Substitutions in a nanobody designed against YtrA

Target, the HTH-type transcriptional repressor YtrA from Bacteroidales: MNFKDGLPIYIQIAERLSDEILAGHYVADMRVPGIREYAALLEVNVNTAVKAFDQLASCGILYNKRGLGYFVANEAKTLILETRRKNFFENDVPEFFKQIRLLAITPEELEKIFDQYLP

Starting nanobody: QVQLQESGGGLVQPGGSLRLSCAASGSVSDIRVMGWYRQTPGNQRELVATISYSGITDYADSLKGRFTISRENAENTVYLQMNSLKPEDTAIYYCKYPIRQRNGRIEGYWGQGTQVTVSS

Predicted complex (target, then binder):
């Protein structure tokens, strides 16, 4: 797995597993790969994978069954999408428009971008 | 300290409709995802639908198209519109707000439930 600079590895692992849930690879109440198995798959330290799973459990995306591992919560997809939407509007949008102003990008240029990417 | 109150259940004939309401009160500003579940005797509660504050929805596959979840954020109320009701829809319907427990498990803060009975 290729990791981005400036973002903790365990967050990127959590985001990857969340993407797999959104894509339907793991559905509600399905068991996800074990921590050691997932760490080996991604070629990361087991402790980093533990931290990623703890993050997903603390957010309500996964739940633990003693002796059986981690499972996808019923609310997982809705939580993942709501959290990502909130982060987009609170952080990504303001930064986007900060760059628009700094780069003196015109409304006409923005319209062309929307036409290109949003049918 | 969220308090949930379900209403709108009752007796209805097959093919009929009901609209359930779940009003949330207390510290509701941080409620992001609410859901409807149902339970028949001797069975586990099953997911019916979830909705986020921004309106993102998810439905149990078997109920898609007959049931619609919606929310009114100004009143902190979530609705479940149930159409084309069948006898197998007979259950206690619960509103749930997911809360992370100290032990890391996600358990719901549940309402008391509202009975829906579909029979001739």
């Amino acid at each position: 797995m290729n990791f981005k600079d400036g973002l903790p590895i365990y967050i990127q692992i959590a985001e990857r597993l969340s993407d797999e849930i959104l894509a339907g690879h793991y559905v509600a109440d399905m068991r996800v790969p074990g921590i050691r198995e997932y760490a080996a798959l991604l070629e990361v330290n087991v402790n980093t994978a533990v931290k990623a799973f703890d993050q997903l459990a603390s957010c309500g995306i996964l739940y633990n069954k003693r002796g059986l591992g981690y499972f996808v919560a019923n609310e997982a997809k809705t939580l993942i999408l709501e959290t990502r939407r909130k982060n987009f509007f609170e952080n990504d949008v303001p930064e986007f428009f900060k760059q628009i102003r700094l780069l003196a990008i015109t409304p006409e240029e923005l319209e062309k971008i929307f036409d290109q990417y949003l049918p | 300290q969220v308090q949930l109150q379900e209403s709108g259940g009752g007796l209805v004939q097959p093919g009929g409709s009901l609209r359930l309401s779940c009003a949330a009160s207390g510290s509701v500003s941080d409620i992001r995802v609410m859901g409807w579940y149902r339970q028949t005797p001797g069975n586990q509660r099953e997911l019916v639908a979830t909705i986020s504050y921004s309106g993102i929805t998810d439905y149990a596959d078997s109920l898609k198209g007959r049931f619609t979840i919606s929310r009114e954020n100004a009143e902190n109320t979530v609705y479940l519109q149930m159409n084309s009701l069948k006898p197998e829809d007979t259950a206690i319907y619960y509103c749930k707000y997911p809360i992370r427990q100290r032990n890391g498990r996600i358990e719901g803060y549940w309402g008391q439930g509202t009975q829906v009975t579909v029979s001739s």

The site lay mainly on a helical stretch of the target running from Glu75 to Lys86, together with Asn74 in the adjoining loop and a second helical patch around Ser58 and Cys59. It offered a mix of charged, polar and hydrophobic side chains. The nanobody reached it with all three CDR loops and with framework Tyr37, which hydrogen-bonded to the target's Glu75.

Residues are numbered sequentially along each chain, without an antibody numbering scheme. All structures and rankings were computed, and none was checked by experiment. Each trial was made from, and compared with, the best design so far, called the parent.

Trial 1 combined S54G and R105F. Ser54 in CDR2 hydrogen-bonded to the target's Glu82 through both its backbone and its side chain, while Arg105 in CDR3 had no steady target contact. The variant ranked far worse and could not be placed confidently on the target. Glycine removes the hydroxyl and loosens the backbone, which may have undone the hold on Glu82, though a part played by Phe105 could not be excluded.

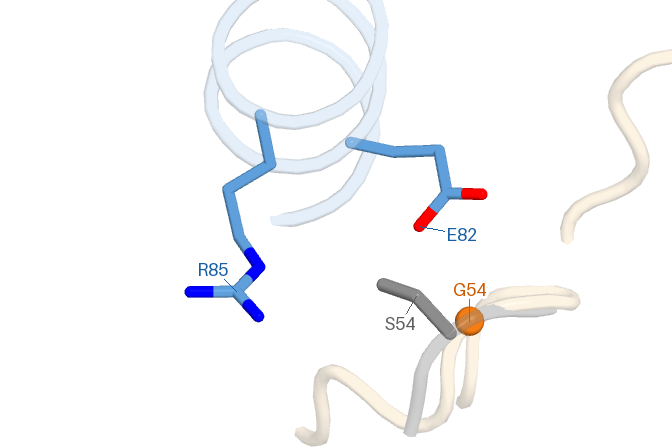
S54G beside target Glu82 and Arg85, with the old side chain gray, the new one orange and target residues blue. These views use one predicted model apiece and draw its polar contacts as dashes; the text goes by what most predictions agree on, which may be fewer bonds.

Trial 2 made R100Y in CDR3, where Arg100 lay against the target's Ser58 and hydrogen-bonded to its backbone. The ranking fell far below the parent's, and no reliable pose emerged. A rigid aromatic ring probably could not reproduce the reach of arginine's flexible, hydrogen-donating side chain.

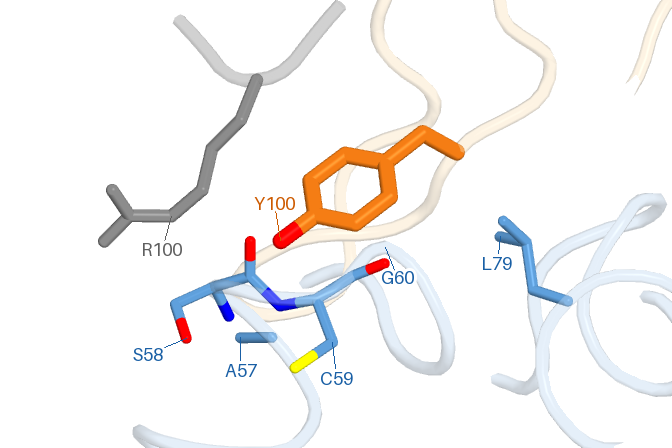
R100Y laid onto the parent's pose, near target Ser58, Cys59 and Gly60.

In trial 3, I106V shortened a CDR3 residue that rested on the target's Gly60. The ranking was essentially unchanged, and the parent stayed. Val106 touched both Cys59 and Gly60 of the target, suggesting that either branched hydrophobic side chain could cover this patch.

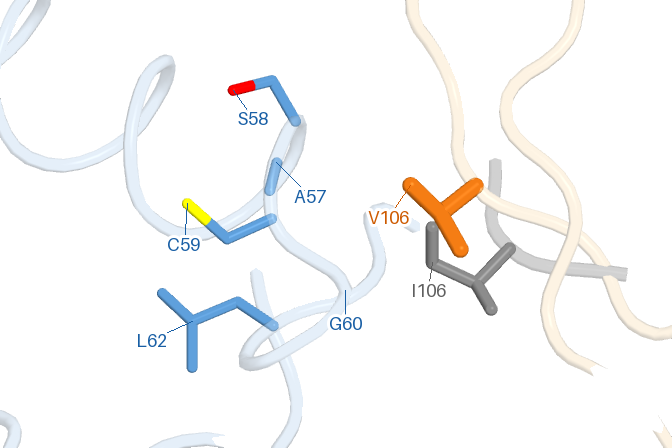
I106V with target Ser58, Cys59 and Gly60.

Trial 4 tested Y53R in CDR2. Tyr53 only grazed the target's Glu82. This design ranked far worse, with no dependable placement. An arginine near a glutamate might seem attractive, and the slight original contact did not explain the loss. The tyrosine may have helped shape the loop between Ser52 and Ser54.

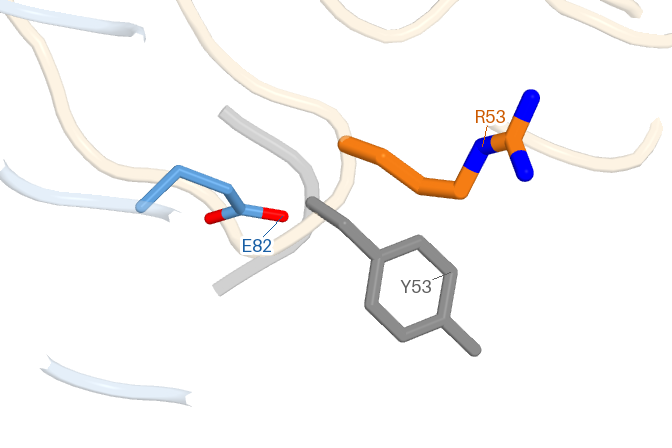
Y53R with target Glu82.

Trial 5 introduced T50W at a CDR2 position whose hydroxyl hydrogen-bonded to the target's Thr78. It ranked far worse than the parent, and the model found no convincing complex. Tryptophan gives up that hydroxyl and probably needed more room than the face of the helix allowed.

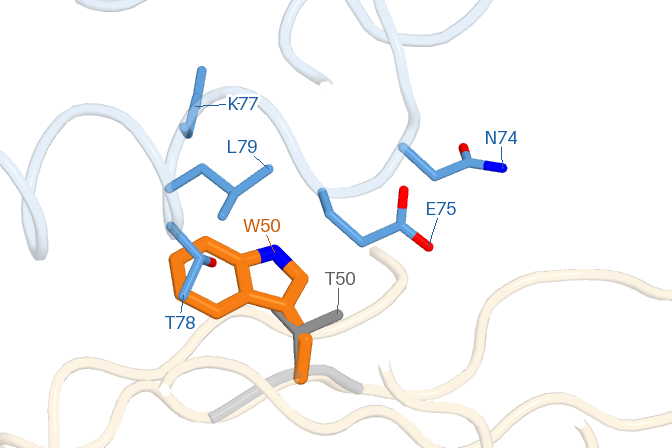
T50W laid onto the parent's pose, near target Glu75, Thr78 and Leu79.

Trial 6 paired S52Y with G104I. Ser52 in CDR2 sat against the target's Glu82 and hydrogen-bonded to it, while Gly104 in CDR3 just brushed the target's Ala57. The pair ranked far worse, leaving the pose uncertain. Tyrosine holds its hydroxyl much farther out than serine does, and isoleucine restricts a backbone that glycine leaves free. Either could have been responsible.

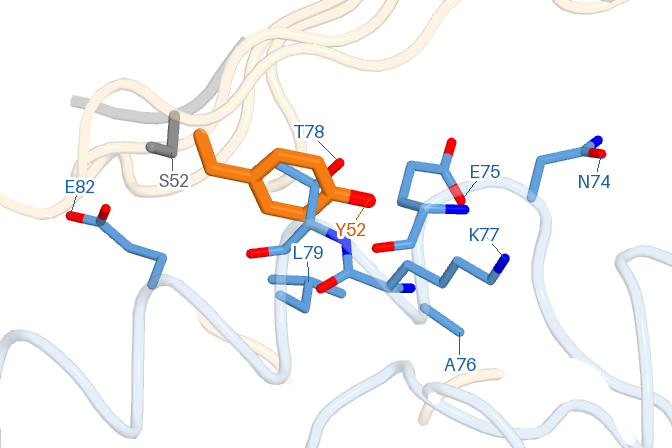
S52Y laid onto the parent's pose, near target Thr78, Leu79 and Glu82.

Trial 7 combined S52Y with I56V, changing the same Glu82 partner along with a CDR2 isoleucine that leaned on the target's Leu81. Again the ranking was far worse and the placement unreliable. Tyr52 was common to both trials and so became the likelier cause, although it was never tested alone.

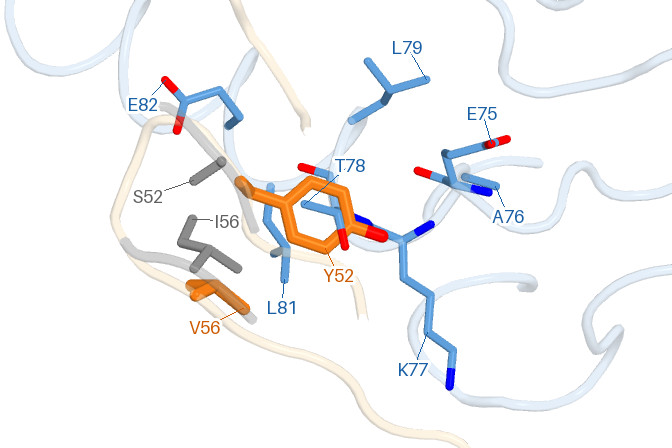
I56V and S52Y laid onto the parent's pose, near target Thr78, Leu81 and Glu82.

Trial 8 made R32V in CDR1, where Arg32 placed a positive charge close to the target's Lys86. The variant ranked better and became the parent. Val32 made no steady contact with the target, so the gain probably came from relieving the repulsion between like charges.

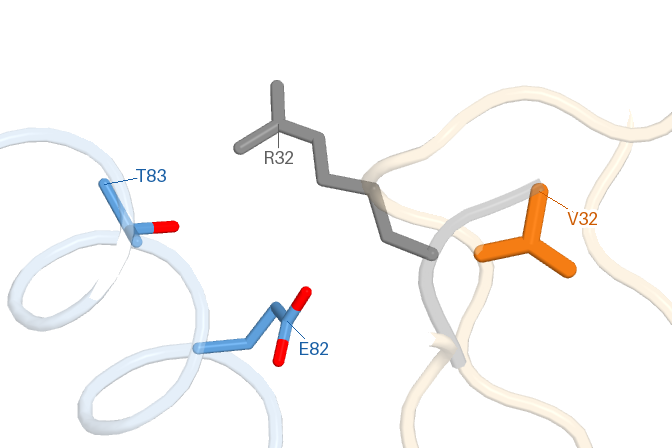
R32V with target Glu82 and Thr83.

Trial 9 brought together V33W and D58E. Val33 in CDR1 nestled against the target's Glu75, Thr78 and Leu79, while the binder's Asp58 in CDR2 lightly touched target Asn74, Lys77 and Thr78. The result ranked far worse, and no pose could be trusted. Tryptophan in a space already filled by valine seemed the more disruptive change, but the two were not separated.

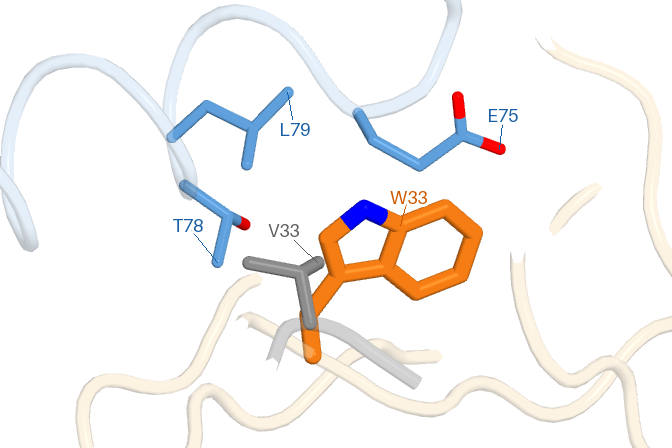
V33W with target Glu75, Thr78 and Leu79.

In trial 10, D30N removed a negative charge from a CDR1 residue that had only marginal contact with the target's Glu82. It ranked worse. Asn30 had no steady partner on the target, and so small a change in contacts offered no clear explanation.

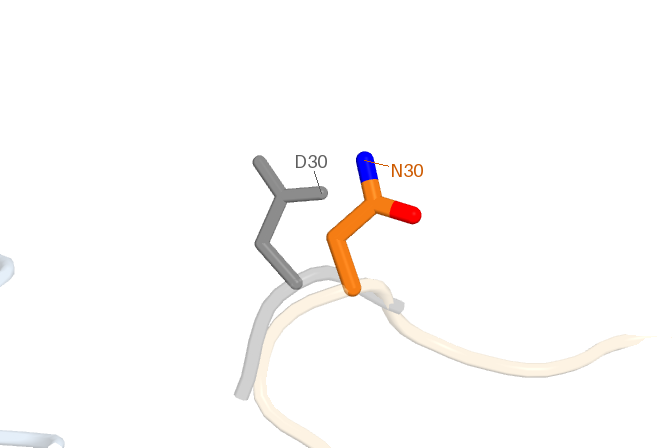
D30N, with no target residue close enough to be drawn.

Trial 11 made two CDR3 substitutions, P98L and R102K. Neither Pro98 nor Arg102 had a steady target contact. The design ranked far better and took over as parent, carrying Val32, Leu98 and Lys102 forward. Leu98 packed against the target's Glu75 and Leu79, whereas Lys102 still had no steady partner.

Neighboring contacts shifted too. The binder's Val32 now touched target Leu79, and its Thr50 packed against Thr78. On the other hand, binder Arg100 came near the like charge of Lys86, and Arg105 lost a salt bridge that it had made to the target's Asp54 in the previous parent. Leucine probably filled out a hydrophobic patch around Leu79, and removing proline may have let the loop settle differently. Neither substitution was tested alone, so the gain belonged to the pair.

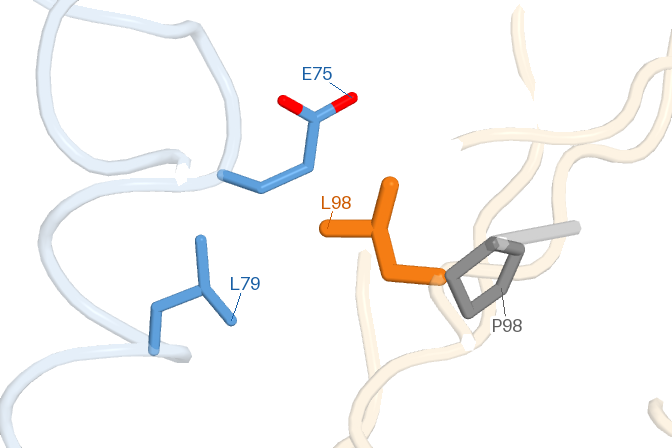
P98L with target Glu75 and Leu79.

Trial 12 tried S52P, replacing the serine that both touched and hydrogen-bonded to the target's Glu82. A far worse ranking followed. Pro52 packed against target Thr78 and Glu82 but made no hydrogen bond. The binder also lost the backbone bond from Ser54 to Glu82 and the packing of Val32 on Leu79 and Val33 on Glu75. Compact size was apparently not enough: proline lacks the hydroxyl and probably distorted the loop as well.

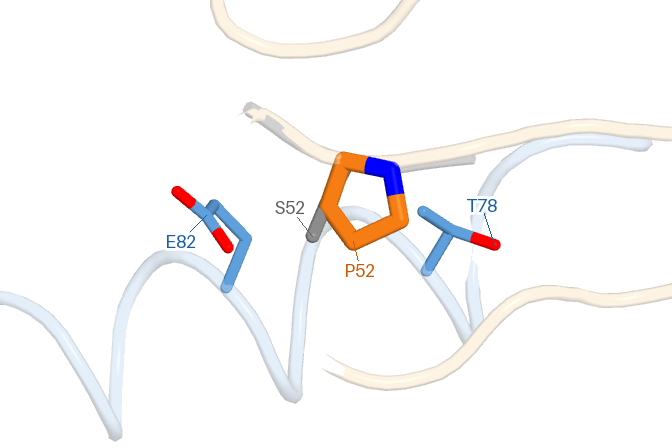
S52P with target Thr78 and Glu82.

Trial 13 combined S29F with I106V. Ser29 in CDR1 had no steady target contact. In this parent, Ile106 rested on the target's Cys59 and formed a backbone-to-backbone hydrogen bond with Ser58. The variant ranked about level with the parent and was not kept. Phe29 gained no contact, and Val106 preserved both interactions, as might be expected when the hydrogen bond needs no side chain.

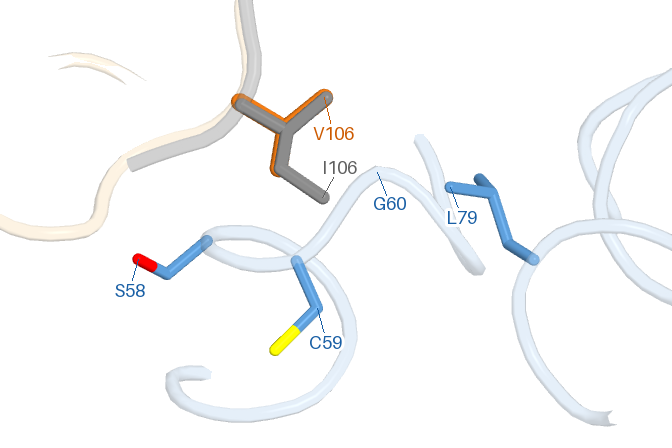
I106V with target Ser58, Cys59, Gly60 and Leu79.

Trial 14 changed two CDR2 residues through S54T and I56A. Ser54 hydrogen-bonded to the target's Glu82, and Ile56 lay on its Leu81. The ranking hardly moved, so the parent remained. Thr54 kept the bonds to Glu82, packed against it and added hydrogen bonds to target Arg85, while Ala56 still reached Leu81. Retaining a small hydroxyl side chain probably preserved the interface. The added bonds may have offset a smaller hydrophobic contact, or neither change may have mattered much.

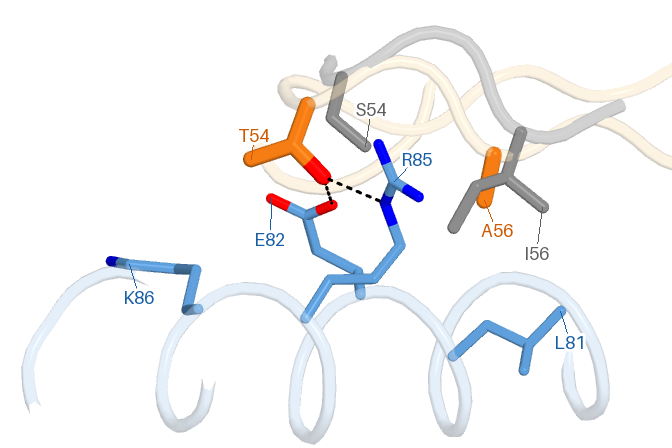
S54T and I56A with target Leu81, Glu82, Arg85 and Lys86.

Trial 15 paired S52R with K96R. Ser52 was hydrogen-bonded to the target's Glu82, and Lys96 in CDR3 lay against its Glu75 and formed a salt bridge with it. The variant ranked far worse and gave no credible pose. Both arginines offered a complementary charge, but their bulk may not have suited these close contacts. The earlier results pointed toward position 52 without clearing Arg96.

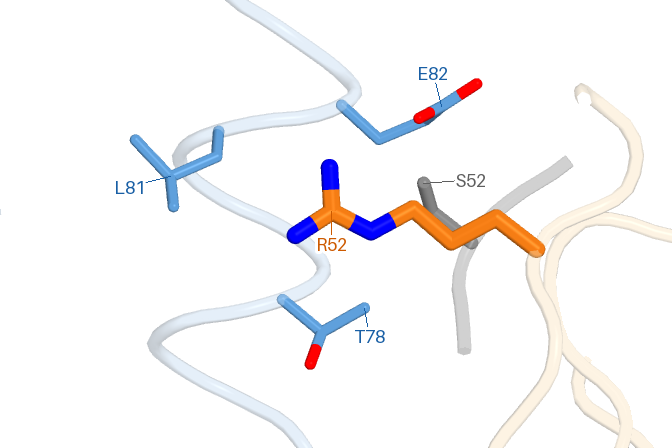
S52R with target Thr78, Leu81 and Glu82.

Trial 16 made D30I and S54M. Asp30 now lay in faint contact with the target's Lys86, and Ser54 held its hydrogen bonds to Glu82. This pair ranked far worse, with the complex poorly defined. Methionine, like glycine, has no hydroxyl, so all three variants at position 54 were consistent with a need for one. Each, however, came with a second substitution.

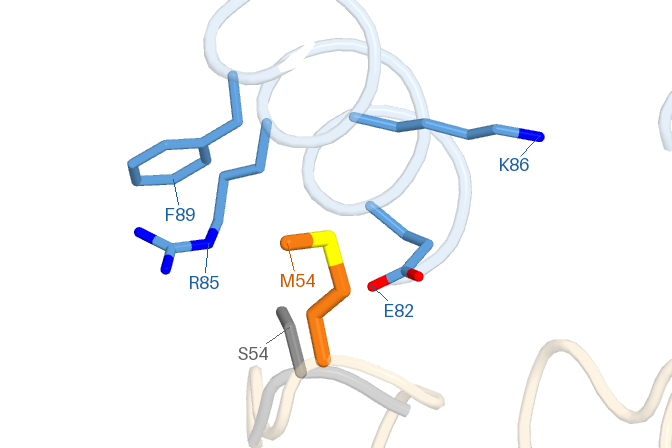
S54M with target Glu82, Arg85, Lys86 and Phe89.

Trial 17 tested S52K alone, at the serine bonded to the target's Glu82. It ranked far worse, and the nanobody had no settled position on the target. Here the loss could be assigned to position 52. Even a charge opposite to the glutamate's did not replace serine, probably because the site needed a short hydrogen-bond donor close to the backbone.

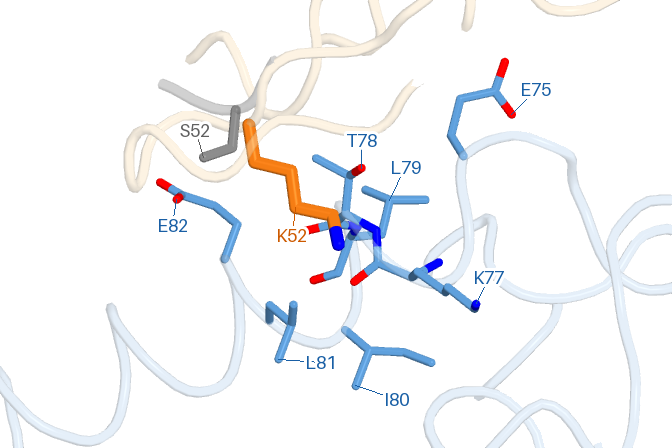
S52K laid onto the parent's pose, near target Thr78, Leu81 and Glu82.

Trial 18 combined I56M and R105L. Ile56 contacted the target's Leu81, and Arg105 in this parent rested against its Ser58. The design ranked worse. Met56 reached target Arg85 as well as Leu81, and Leu105 stayed on Ser58, so lost contacts did not account for the decline. Methionine's flexibility or a hydrophobic leucine beside polar serine may have carried a cost.

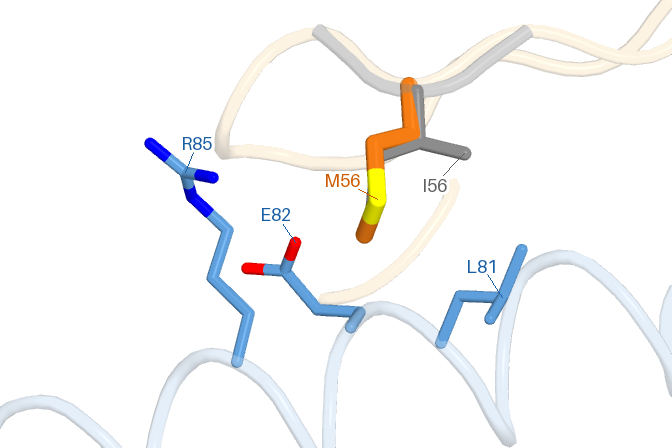
I56M with target Leu81, Glu82 and Arg85.

Trial 19 repeated D30N in the current parent, where Asp30 skimmed the target's Lys86. It ranked about the same and was not kept. Asn30 again had no steady contact. The penalty seen in trial 10 therefore seemed to depend on the surrounding design, and did not establish a general need for aspartate.

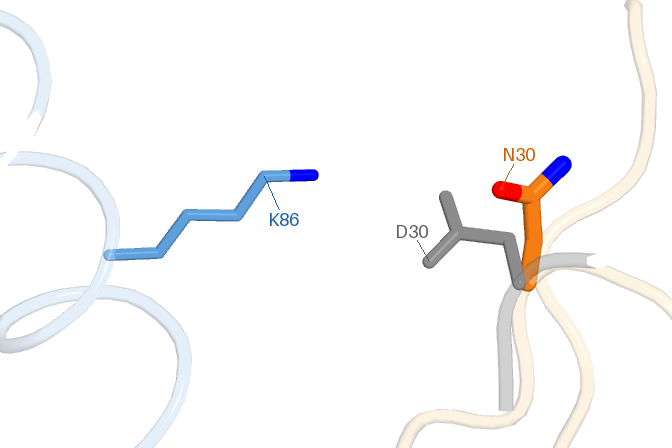
D30N with target Lys86.

The best design was the one from trial 11, carrying R32V, P98L and R102K. It ranked far better than the starting nanobody, although its predicted interface was only moderately confident.

Final nanobody: QVQLQESGGGLVQPGGSLRLSCAASGSVSDIVVMGWYRQTPGNQRELVATISYSGITDYADSLKGRFTISRENAENTVYLQMNSLKPEDTAIYYCKYLIRQKNGRIEGYWGQGTQVTVSS

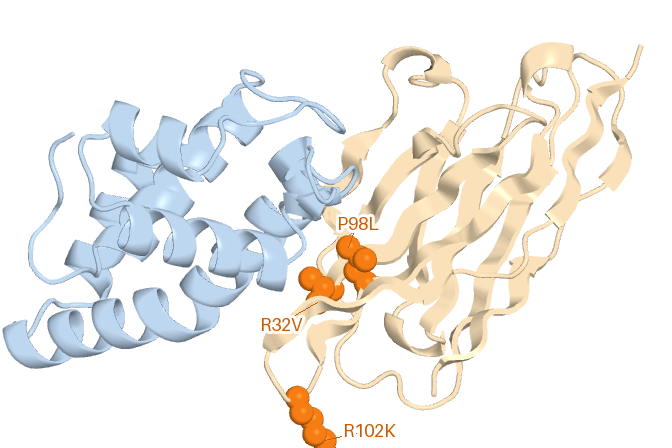
The final complex, with the target pale blue, the binder pale orange and the side chains that differ from the start as orange spheres.

The predictions favored a binder that met the target's main helix with short polar side chains and modest hydrophobic ones. Target Glu82 was best served by serine at binder position 52 and serine or threonine at 54, and target Thr78 by Thr50. Target Glu75 took a salt bridge from Lys96 and a hydrogen bond from Tyr37, while the binder's Tyr37 and Leu47 covered Asn74. Around target Leu79, the preferred design used the aliphatic side chains of Val32, Val33 and Leu98. Binder position 56 covered Leu81 with isoleucine, or with alanine when paired with Thr54. At the second patch, isoleucine or valine at 106 rested on target Cys59 and bonded through its backbone to Ser58, with the binder's Arg105 alongside.

The predictions disfavored a positive charge at binder position 32, near target Lys86, and every replacement tried for Ser52. Variants with tryptophan at 33 or 50, or without a hydroxyl at 54, also ranked far worse, though only T50W was tested alone. Tyr53 and Arg100 were better retained than exchanged for arginine and tyrosine respectively, even though Arg100 ended up near Lys86. Close fit and well-placed hydrogen bonds appeared to matter more to the predicted binding than added bulk or opposite charge alone.